Designing a minibinder against ribosomal protein uL10

A lone tyrosine sat in a loop at the binding site on bacterial large ribosomal subunit protein uL10, among leucines, lysines and acidic side chains. The starting design was a helical minibinder of 72 residues. All structures and outcomes below came from computation, and none was checked at the bench.

Target sequence: MPSVKVLEEKKAQVAALKEKFDGAVAGVVVDYKGISVADDTKLRKELREAGVEYSVAKNTLIRLAIDGTALAAMDDVLNGTTAVATSKEDYVAAARILSKFAEKNDNFKIKAGFLDGELISLEKVDSLAKLPSKEQLLATVCMAFQAPMASFARVIQAIVDKDGEAAPEAPAEEAAPAAEEAAE

Starting binder: SLIEELKEMVKDDKFFAEPLEQFEFLLEFYEFRPSSQFRWYIDMYKMLLAPYKVKYANNPRIREIIEELLKL

Predicted structure:
């Protein structure tokens, strides 16, 4: 017979997983088989820096934790080695980081994803993963306006040098290519 | 829909087509889960799409659709 202590530890682990799933705005479930210790350390550092909690969990405990929830539909993927990444505040970071890591590691695979306790298709996980970080997107937007702002600054300087003649129109065509530049 | 029409019209413009596709995904995620994060992404992508009104100034339909997207 399992000891009372062992049963209470199992119940505590299931409760902790339930809390993680209930508290998460987004999560990703992965197969981590075959990754090196060095790669695992790097991945965990990157996830931690993005506020994503990442842990290995036994499939049987995950099944108990999702039982009676909309996440129970992912039961089919709870085989082999499983890790769960959850974020309490960021809908995108887990999908972005794990998808990029999976591209570099053939045996590392995303098995499921969810938003606010509801499963989304792997296609939708991939769409989330294509979104840039907030820092990257802000930089891209800033680049989109740097060329027009630099042109505008040159115009303003020319006006100052000429004692305030009328300002030329901004070269708006150059503003459009920022999205093009960022895409490459 | 308007965004599907625009996607077809600009499918050969790789630099416009890619952020437009991401904008469509963001609208779908926002409808599914209206969050401040997805709203922020939508608003940032509006800033990336808006300059294409100038690039396509000679195409009134593209300009009209972009103007409608900027209201979202």
């Amino acid at each position: 017979m399992p000891s009372v202590k062992v049963l209470e530890e199992k119940k505590a682990q299931v409760a902790a997983l339930k809390e993680k799933f209930d508290g998460a705005v987004a999560g990703v479930v992965v197969d981590y088989k075959g990754i090196s210790v060095a790669d695992d350390t790097k991945l965990r550092k990157e996830l931690r820096e993005a506020g994503v909690e990442y842990s290995v969990a036994k499939n049987t405990l995950i099944r108990l934790a999702i039982d009676g929830t909309a996440l129970a539909a992912m039961d089919d993927v709870l085989n082999g080695t499983t890790a769960v990444a959850t974020s309490k505040e960021d809908y995108v970071a887990a999908a972005r980081i794990l998808s990029k890591f999976a591209e570099k590691n053939d045996n590392f695979k995303i098995k499921a994803g969810f938003l606010d306790g509801e499963l989304i298709s792997l296609e939708k996980v991939d769409s989330l993963a294509k979104l840039p970080s907030k820092e990257q997107l802000l930089a891209t937007v800033c680049m989109a306006f740097q060329a027009p702002m630099a042109s505008f600054a040159r115009v303003i300087q020319a006006i100052v040098d000429k004692d305030g003649e009328a300002a030329p129109e901004a070269p708006a065509e150059e503003a459009a290519p920022a999205a093009e530049e960022a895409a490459e | 829909s308007l965004i599907e029409e625009l996607k077809e019209m600009v499918k050969d413009d790789k630099f416009f087509a890619e952020p437009l596709e991401q904008f469509e995904f963001l609208l779908e995620f926002y409808e599914f889960r209206p969050s401040s994060q997805f709203r922020w992404y939508i608003d940032m992508y509006k800033m990336l799409l808006a300059p294409y009104k100038v690039k396509y100034a000679n195409n009134p339909r593209i300009r009209e659709i972009i103007e409608e997207l900027l209201k979202l």

Each design was built on and compared with the baseline, the best binder up to that point. Residues numbered up to 72 belong to the binder, and higher numbers to the target.

1. Pro51Phe left computed binding about the same. The proline, in the binder's third helix, had no lasting contact with the target. The phenyl ring reached target Ala144, but this small nonpolar contact brought no clear benefit, and the starting design remained the baseline.

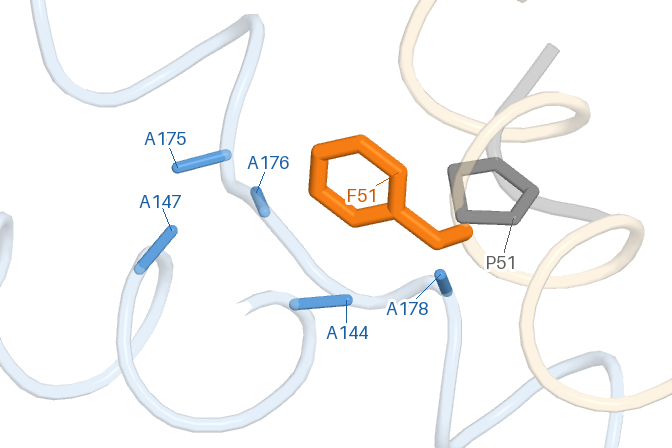
Pro51Phe near target Ala144, with the old side chain in gray, the new one in orange and target residues in blue. These views use one predicted model apiece and draw its polar contacts as dashes; only those that persist from model to model count as bonds in the text.

2. Arg33Lys with Tyr52His made no real difference to predicted binding, and neither was kept. From its loop, Arg33 had formed salt bridges with target Asp116 and Glu118. Lysine retained the Glu118 bridge and lay against Leu115 and Asp116, suggesting that either positive side chain suited this acidic patch. Position 52 stayed off the interface.

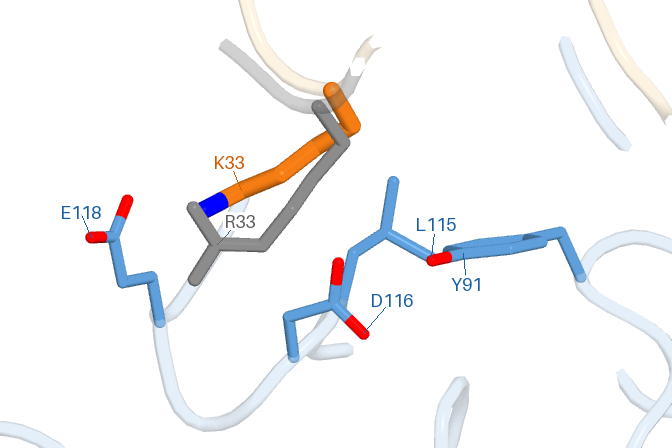
Arg33Lys with target Tyr91, Leu115, Asp116 and Glu118.

3. Phe15Ile, Glu18Leu, Arg33Asp and Tyr52Trp together were predicted to bind worse and were dropped. Only position 33 contacted the target, and there aspartate replaced both salt bridges with a negative charge beside Asp116. The binder shifted, and Gln37 lost its hydrogen bond to target Asp90. Repulsion was the likely cause, although the other mutations could have contributed.

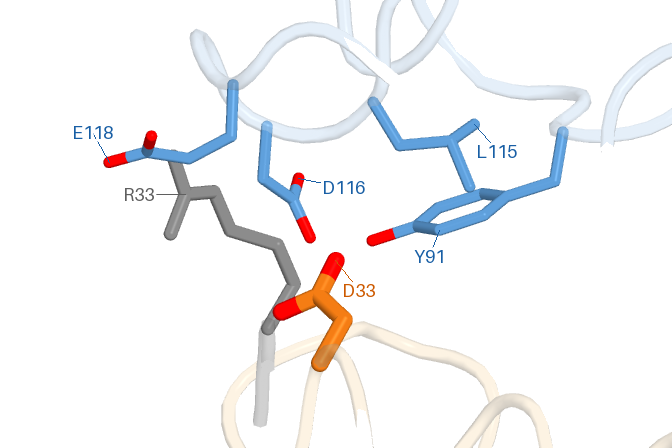
Arg33Asp with target Tyr91, Leu115, Asp116 and Glu118.

4. With Tyr45Phe and Pro51Asn, computed binding held level, so the baseline stood. Phe45 in the third helix kept the tyrosine's contact with target Leu137 and added Pro132, while Asn51 hydrogen-bonded to the Ala144 backbone. Binder Trp40 and Tyr41 lost some nonpolar contacts, which may have offset these gains.

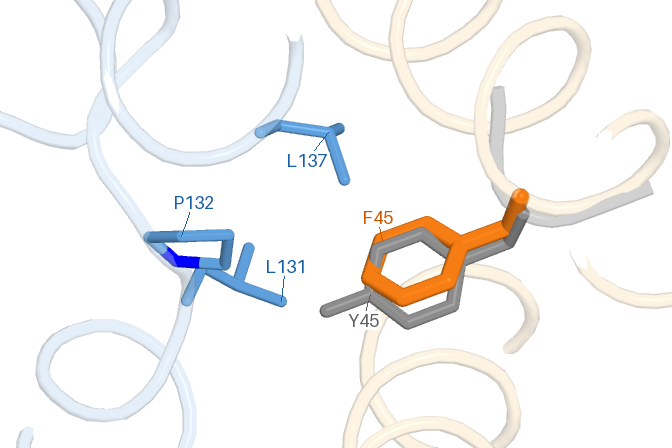
Tyr45Phe with target Leu131, Pro132 and Leu137.

5. Glu18Leu and Lys55Gln were expected neither to help nor to hurt, and were left behind. These positions, in the second and third helices, had no persistent target contact before or after. Binder Phe29 and Phe32 lost some packing and Phe25 gained a little, without evident consequence.

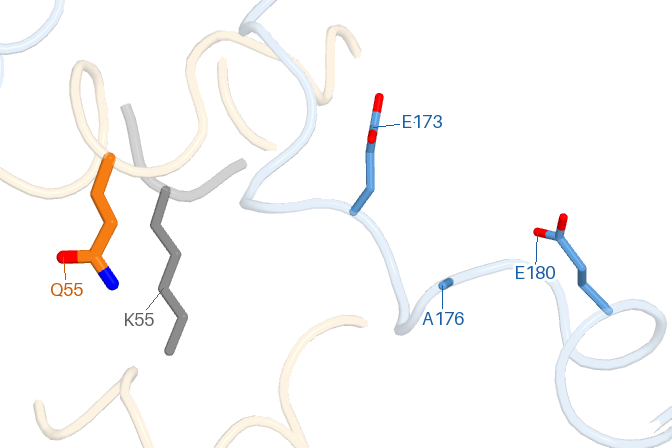
Lys55Gln with target Glu173, Ala176 and Glu180.

6. Lys14Pro plus Gln22Arg raised computed binding and became the baseline. Both lay in the second helix, with position 14 clear of the target. Gln22 had hydrogen-bonded to the backbone of target Lys130, whereas Arg22 only grazed Lys130 and Pro132 in this model. Neighboring Glu21 gained a salt bridge to Lys130, a possible source of the improvement, but neither mutation could be credited alone.

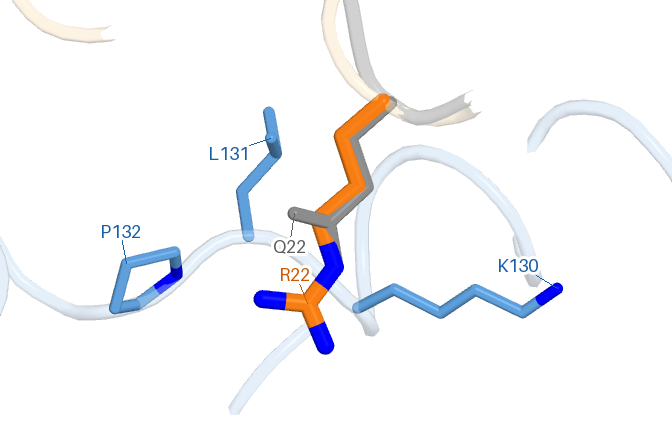
Gln22Arg with target Lys130, Leu131 and Pro132.

7. Gln37Lys with Val54Phe was predicted to bind far worse, and the pair was discarded. Gln37, early in the third helix, had hydrogen-bonded to target Asp90 and the Tyr91 backbone. Lysine traded those bonds for one to the Glu89 backbone and brought a positive charge close to Lys134, while the Glu21 salt bridge also disappeared. Since position 54 touched nothing on the target, the lost bonds and repulsion seemed the likelier explanation.

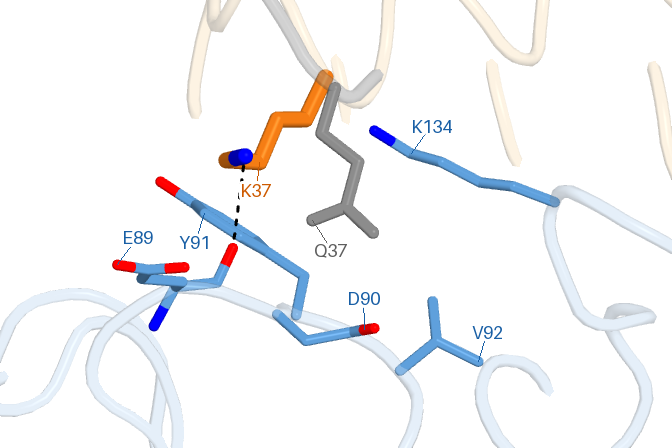
Gln37Lys with target Glu89, Asp90, Tyr91, Val92 and Lys134.

8. Pro51Phe, tried on the newer baseline, again left predicted binding essentially unchanged and was not retained. As before, the ring met only target Ala144 where proline had made no stable contact, apparently too little surface to matter.

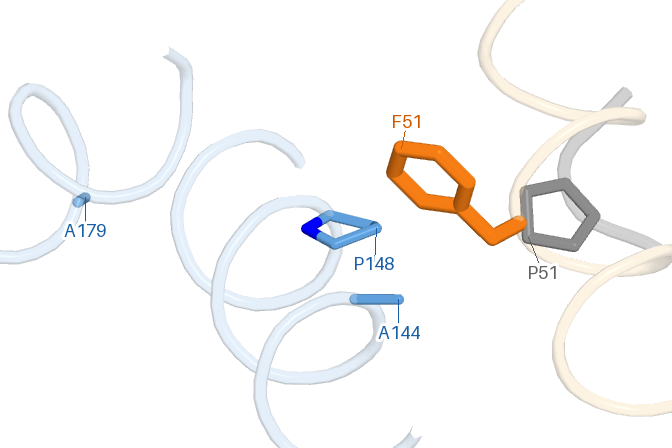
Pro51Phe with target Ala144, Pro148 and Ala179.

9. Computed binding went up with Phe25Ile, which entered the baseline. In the second helix, Phe25 had rested on target Ser127 and Leu131. Isoleucine kept both and added Lys130, while binder Arg22 settled against Leu131 and Pro132. A compact, branched side chain probably fitted this surface better than a flat ring and left room for its neighbor.

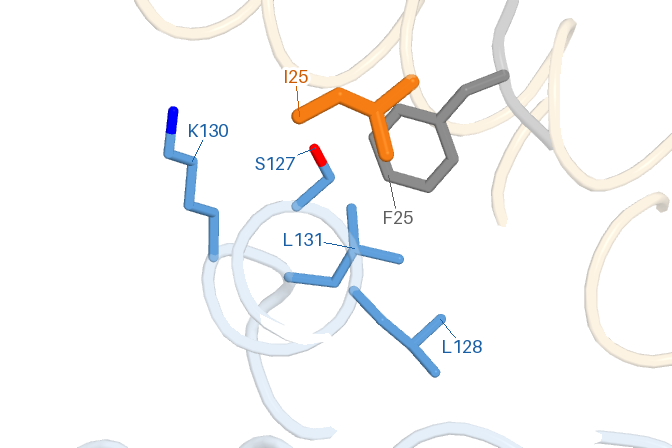
Phe25Ile with target Ser127, Leu128, Lys130 and Leu131.

10. Glu8Gln and Pro60Lys had no appreciable effect on computed binding and were set aside. They lay in the first and fourth helices, away from the target in both forms. Binder Gln37 swapped its Asp90 hydrogen bond for one to the Glu89 backbone, so that exchange was evidently tolerable.

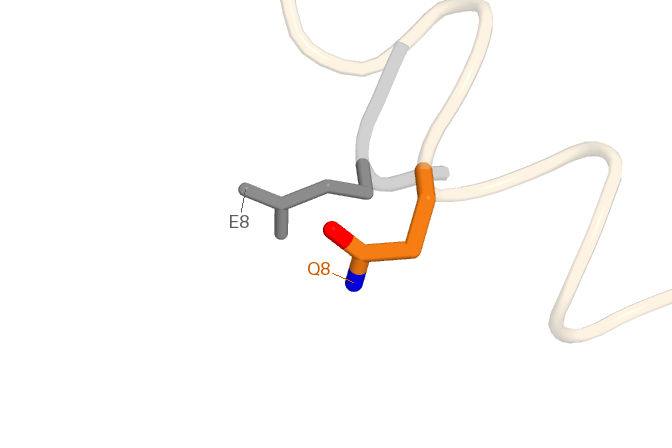
Glu8Gln, with no target residue near enough to be drawn.

11. Phe38Met was expected to hurt binding, and phenylalanine stayed. From the third helix, its ring had spanned target Tyr91 and Leu128, whereas methionine reached only Tyr91. Binder Phe32 also lost contact with Leu115. This single mutation suggested that a broad, rigid ring filled the space better than a slender, flexible chain.

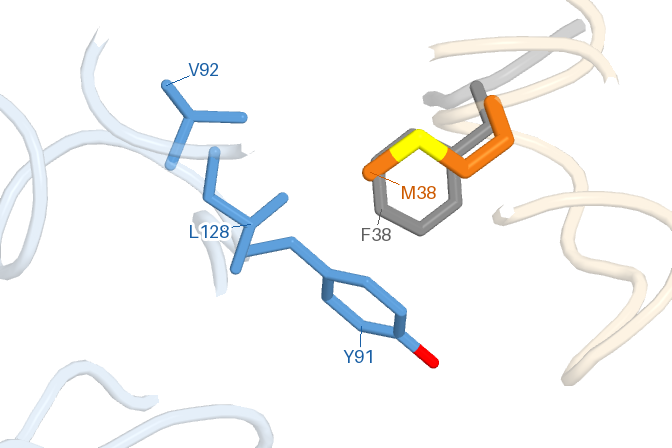
Phe38Met with target Tyr91, Val92 and Leu128.

12. Computed binding fell steeply with Ile25Asn, Arg33Lys, Tyr41Arg and Tyr45Ile, and none was carried forward. Polar Asn25 gave up isoleucine's packing and merely brushed target Leu131. In the third helix, Arg41 gained a salt bridge to Asp90 and kept the backbone bond to Pro132, but lost the tyrosine's packing against Pro132 and Lys134 and its bond to the Lys134 backbone. Ile45 held only Leu137, and Lys33 bridged only to Asp116. Lost packing probably outweighed the new charge pair, though the blame could not be divided.

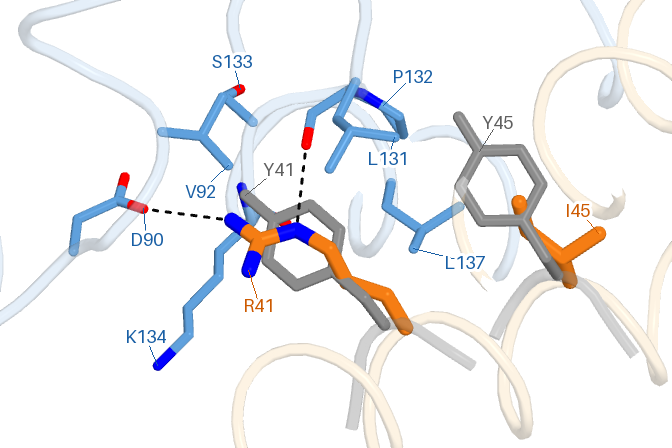
Tyr41Arg and Tyr45Ile with target Asp90, Val92, Leu131, Pro132, Lys134 and Leu137.

13. A design combining Glu21Met, Arg22Lys, Ile25Trp and Gln37Met was predicted to bind worse and was not adopted. Met21 lost the salt bridge to target Lys130, and bulky Trp25 no longer met Leu131. Met37 occupied the glutamine's place but could not reproduce its hydrogen bonds. Lys22 preserved the bond to the Lys130 backbone that Arg22 made in the current baseline, so the other three looked more suspect.

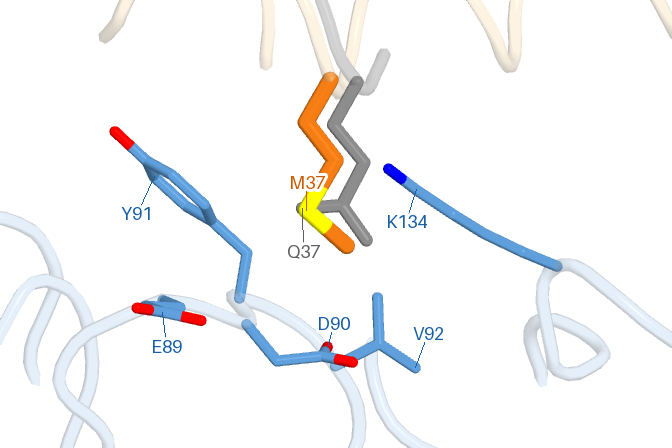
Gln37Met with target Glu89, Asp90, Tyr91, Val92 and Lys134.

14. Arg22Lys with Ile25Ala lowered computed binding, leaving the baseline in place. Alanine scarcely reached target Ser127, where isoleucine had covered Ser127, Lys130 and Leu131. Lys22 lacked the arginine's backbone hydrogen bond, and the Glu21 salt bridge was lost. Alanine was plausibly too small for the position, although it was not tested alone.

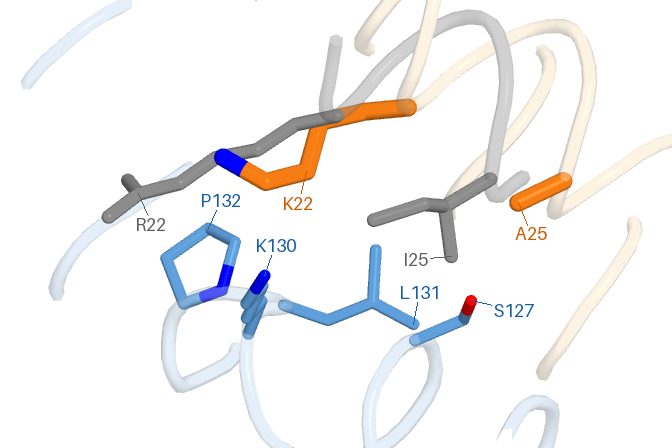
Arg22Lys and Ile25Ala with target Ser127, Lys130, Leu131 and Pro132.

15. Glu4Asp, Pro19Ala, Leu26Ala and Pro51Phe together were predicted to bind better and became the baseline. Positions 4 and 19 stayed off the interface, while Ala26 in the second helix gave up most of the leucine's contact with target Leu131. The binder shifted, bringing Phe38 onto Leu131, and Phe51 now lay against Ala144, Phe145 and Pro148. Because Pro51Phe alone had twice been neutral, any benefit from it probably depended on the new pose, which the other mutations may have allowed.

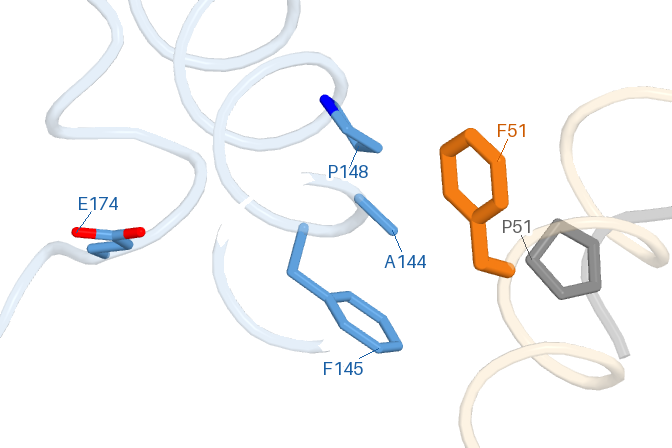
Pro51Phe with target Ala144, Phe145, Pro148 and Glu174.

16. Phe38Met and Tyr41Arg sent computed binding down, and both aromatic residues were retained. Met38 again failed to reach target Leu128. Arg41 kept the bond to the Pro132 backbone but lost the ring's packing against that proline, and the pose moved. Phe38Met had already been unfavorable alone, so the arginine's share remained uncertain.

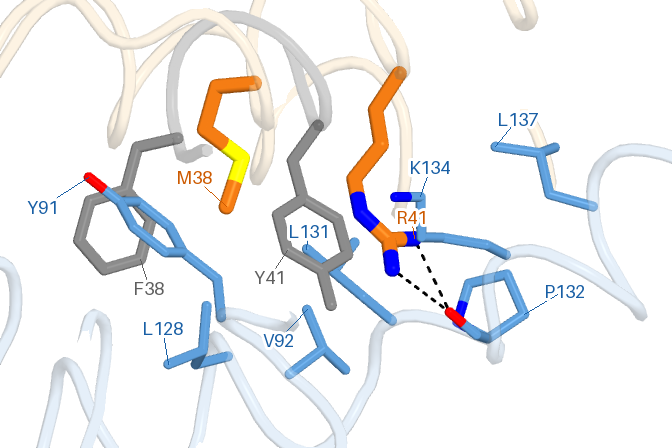
Tyr41Arg and Phe38Met with target Tyr91, Val92, Leu128, Leu131, Pro132 and Leu137.

17. Arg22Lys with Arg33Lys was predicted to bind about as well as the baseline, which was kept. Lys22 rested on target Lys130 without the arginine's backbone bond or Pro132 contact, and Lys33 bridged to Glu118 but no longer Asp116. This tolerance pointed to the other mutations as the main causes of the losses in designs 12 to 14.

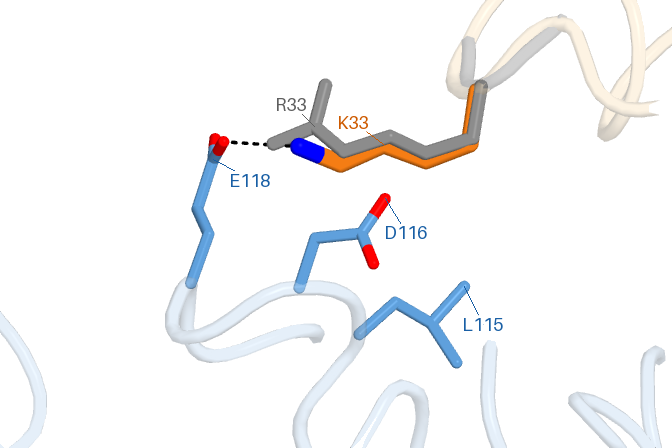
Arg33Lys with target Leu115, Asp116 and Glu118, the old binder overlaid on the new pose.

Design 15 was the best overall, with a confidently modelled interface and far better predicted binding than the start. It carried Glu4Asp, Lys14Pro, Pro19Ala, Gln22Arg, Phe25Ile, Leu26Ala and Pro51Phe.

Final binder: SLIDELKEMVKDDPFFAEALERFEIALEFYEFRPSSQFRWYIDMYKMLLAFYKVKYANNPRIREIIEELLKL

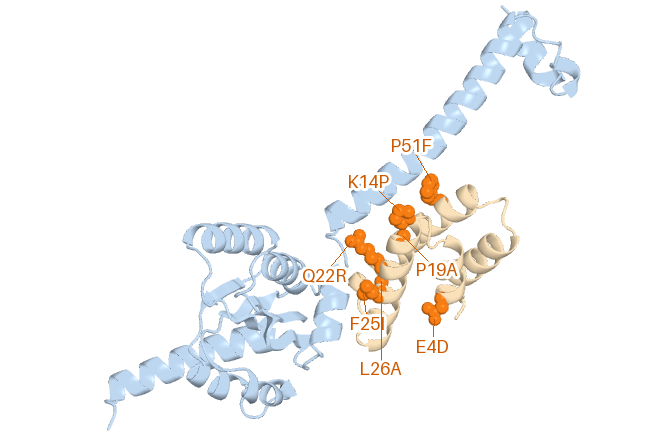
The final complex, with the target in pale blue, the binder in pale orange and side chains differing from the start as orange spheres.

The predictions favored a nonpolar binder face with polar partners at its edges. The clearest preferences were isoleucine at 25, against target Ser127, Lys130 and Leu131, and phenylalanine at 38, spanning Tyr91 and Leu128. Tyr41 supplied both packing and a backbone bond at Pro132, and Phe51 covered Ala144, Phe145 and Pro148 once the pose allowed. Phe29, Phe32, Trp40, Met44, Met47 and Leu48 completed the face but were never varied.

At the edges, the models favored arginine or lysine at 33 facing Asp116 and Glu118, a neutral hydrogen-bonding glutamine at 37, and Glu21 with arginine or lysine at 22 beside Lys130. Methionine at 38 was a substitution to avoid. So, on evidence from combined mutations only, were an acid at 33, lysine or methionine at 37, arginine at 41, and a tiny, polar or oversized residue at 25.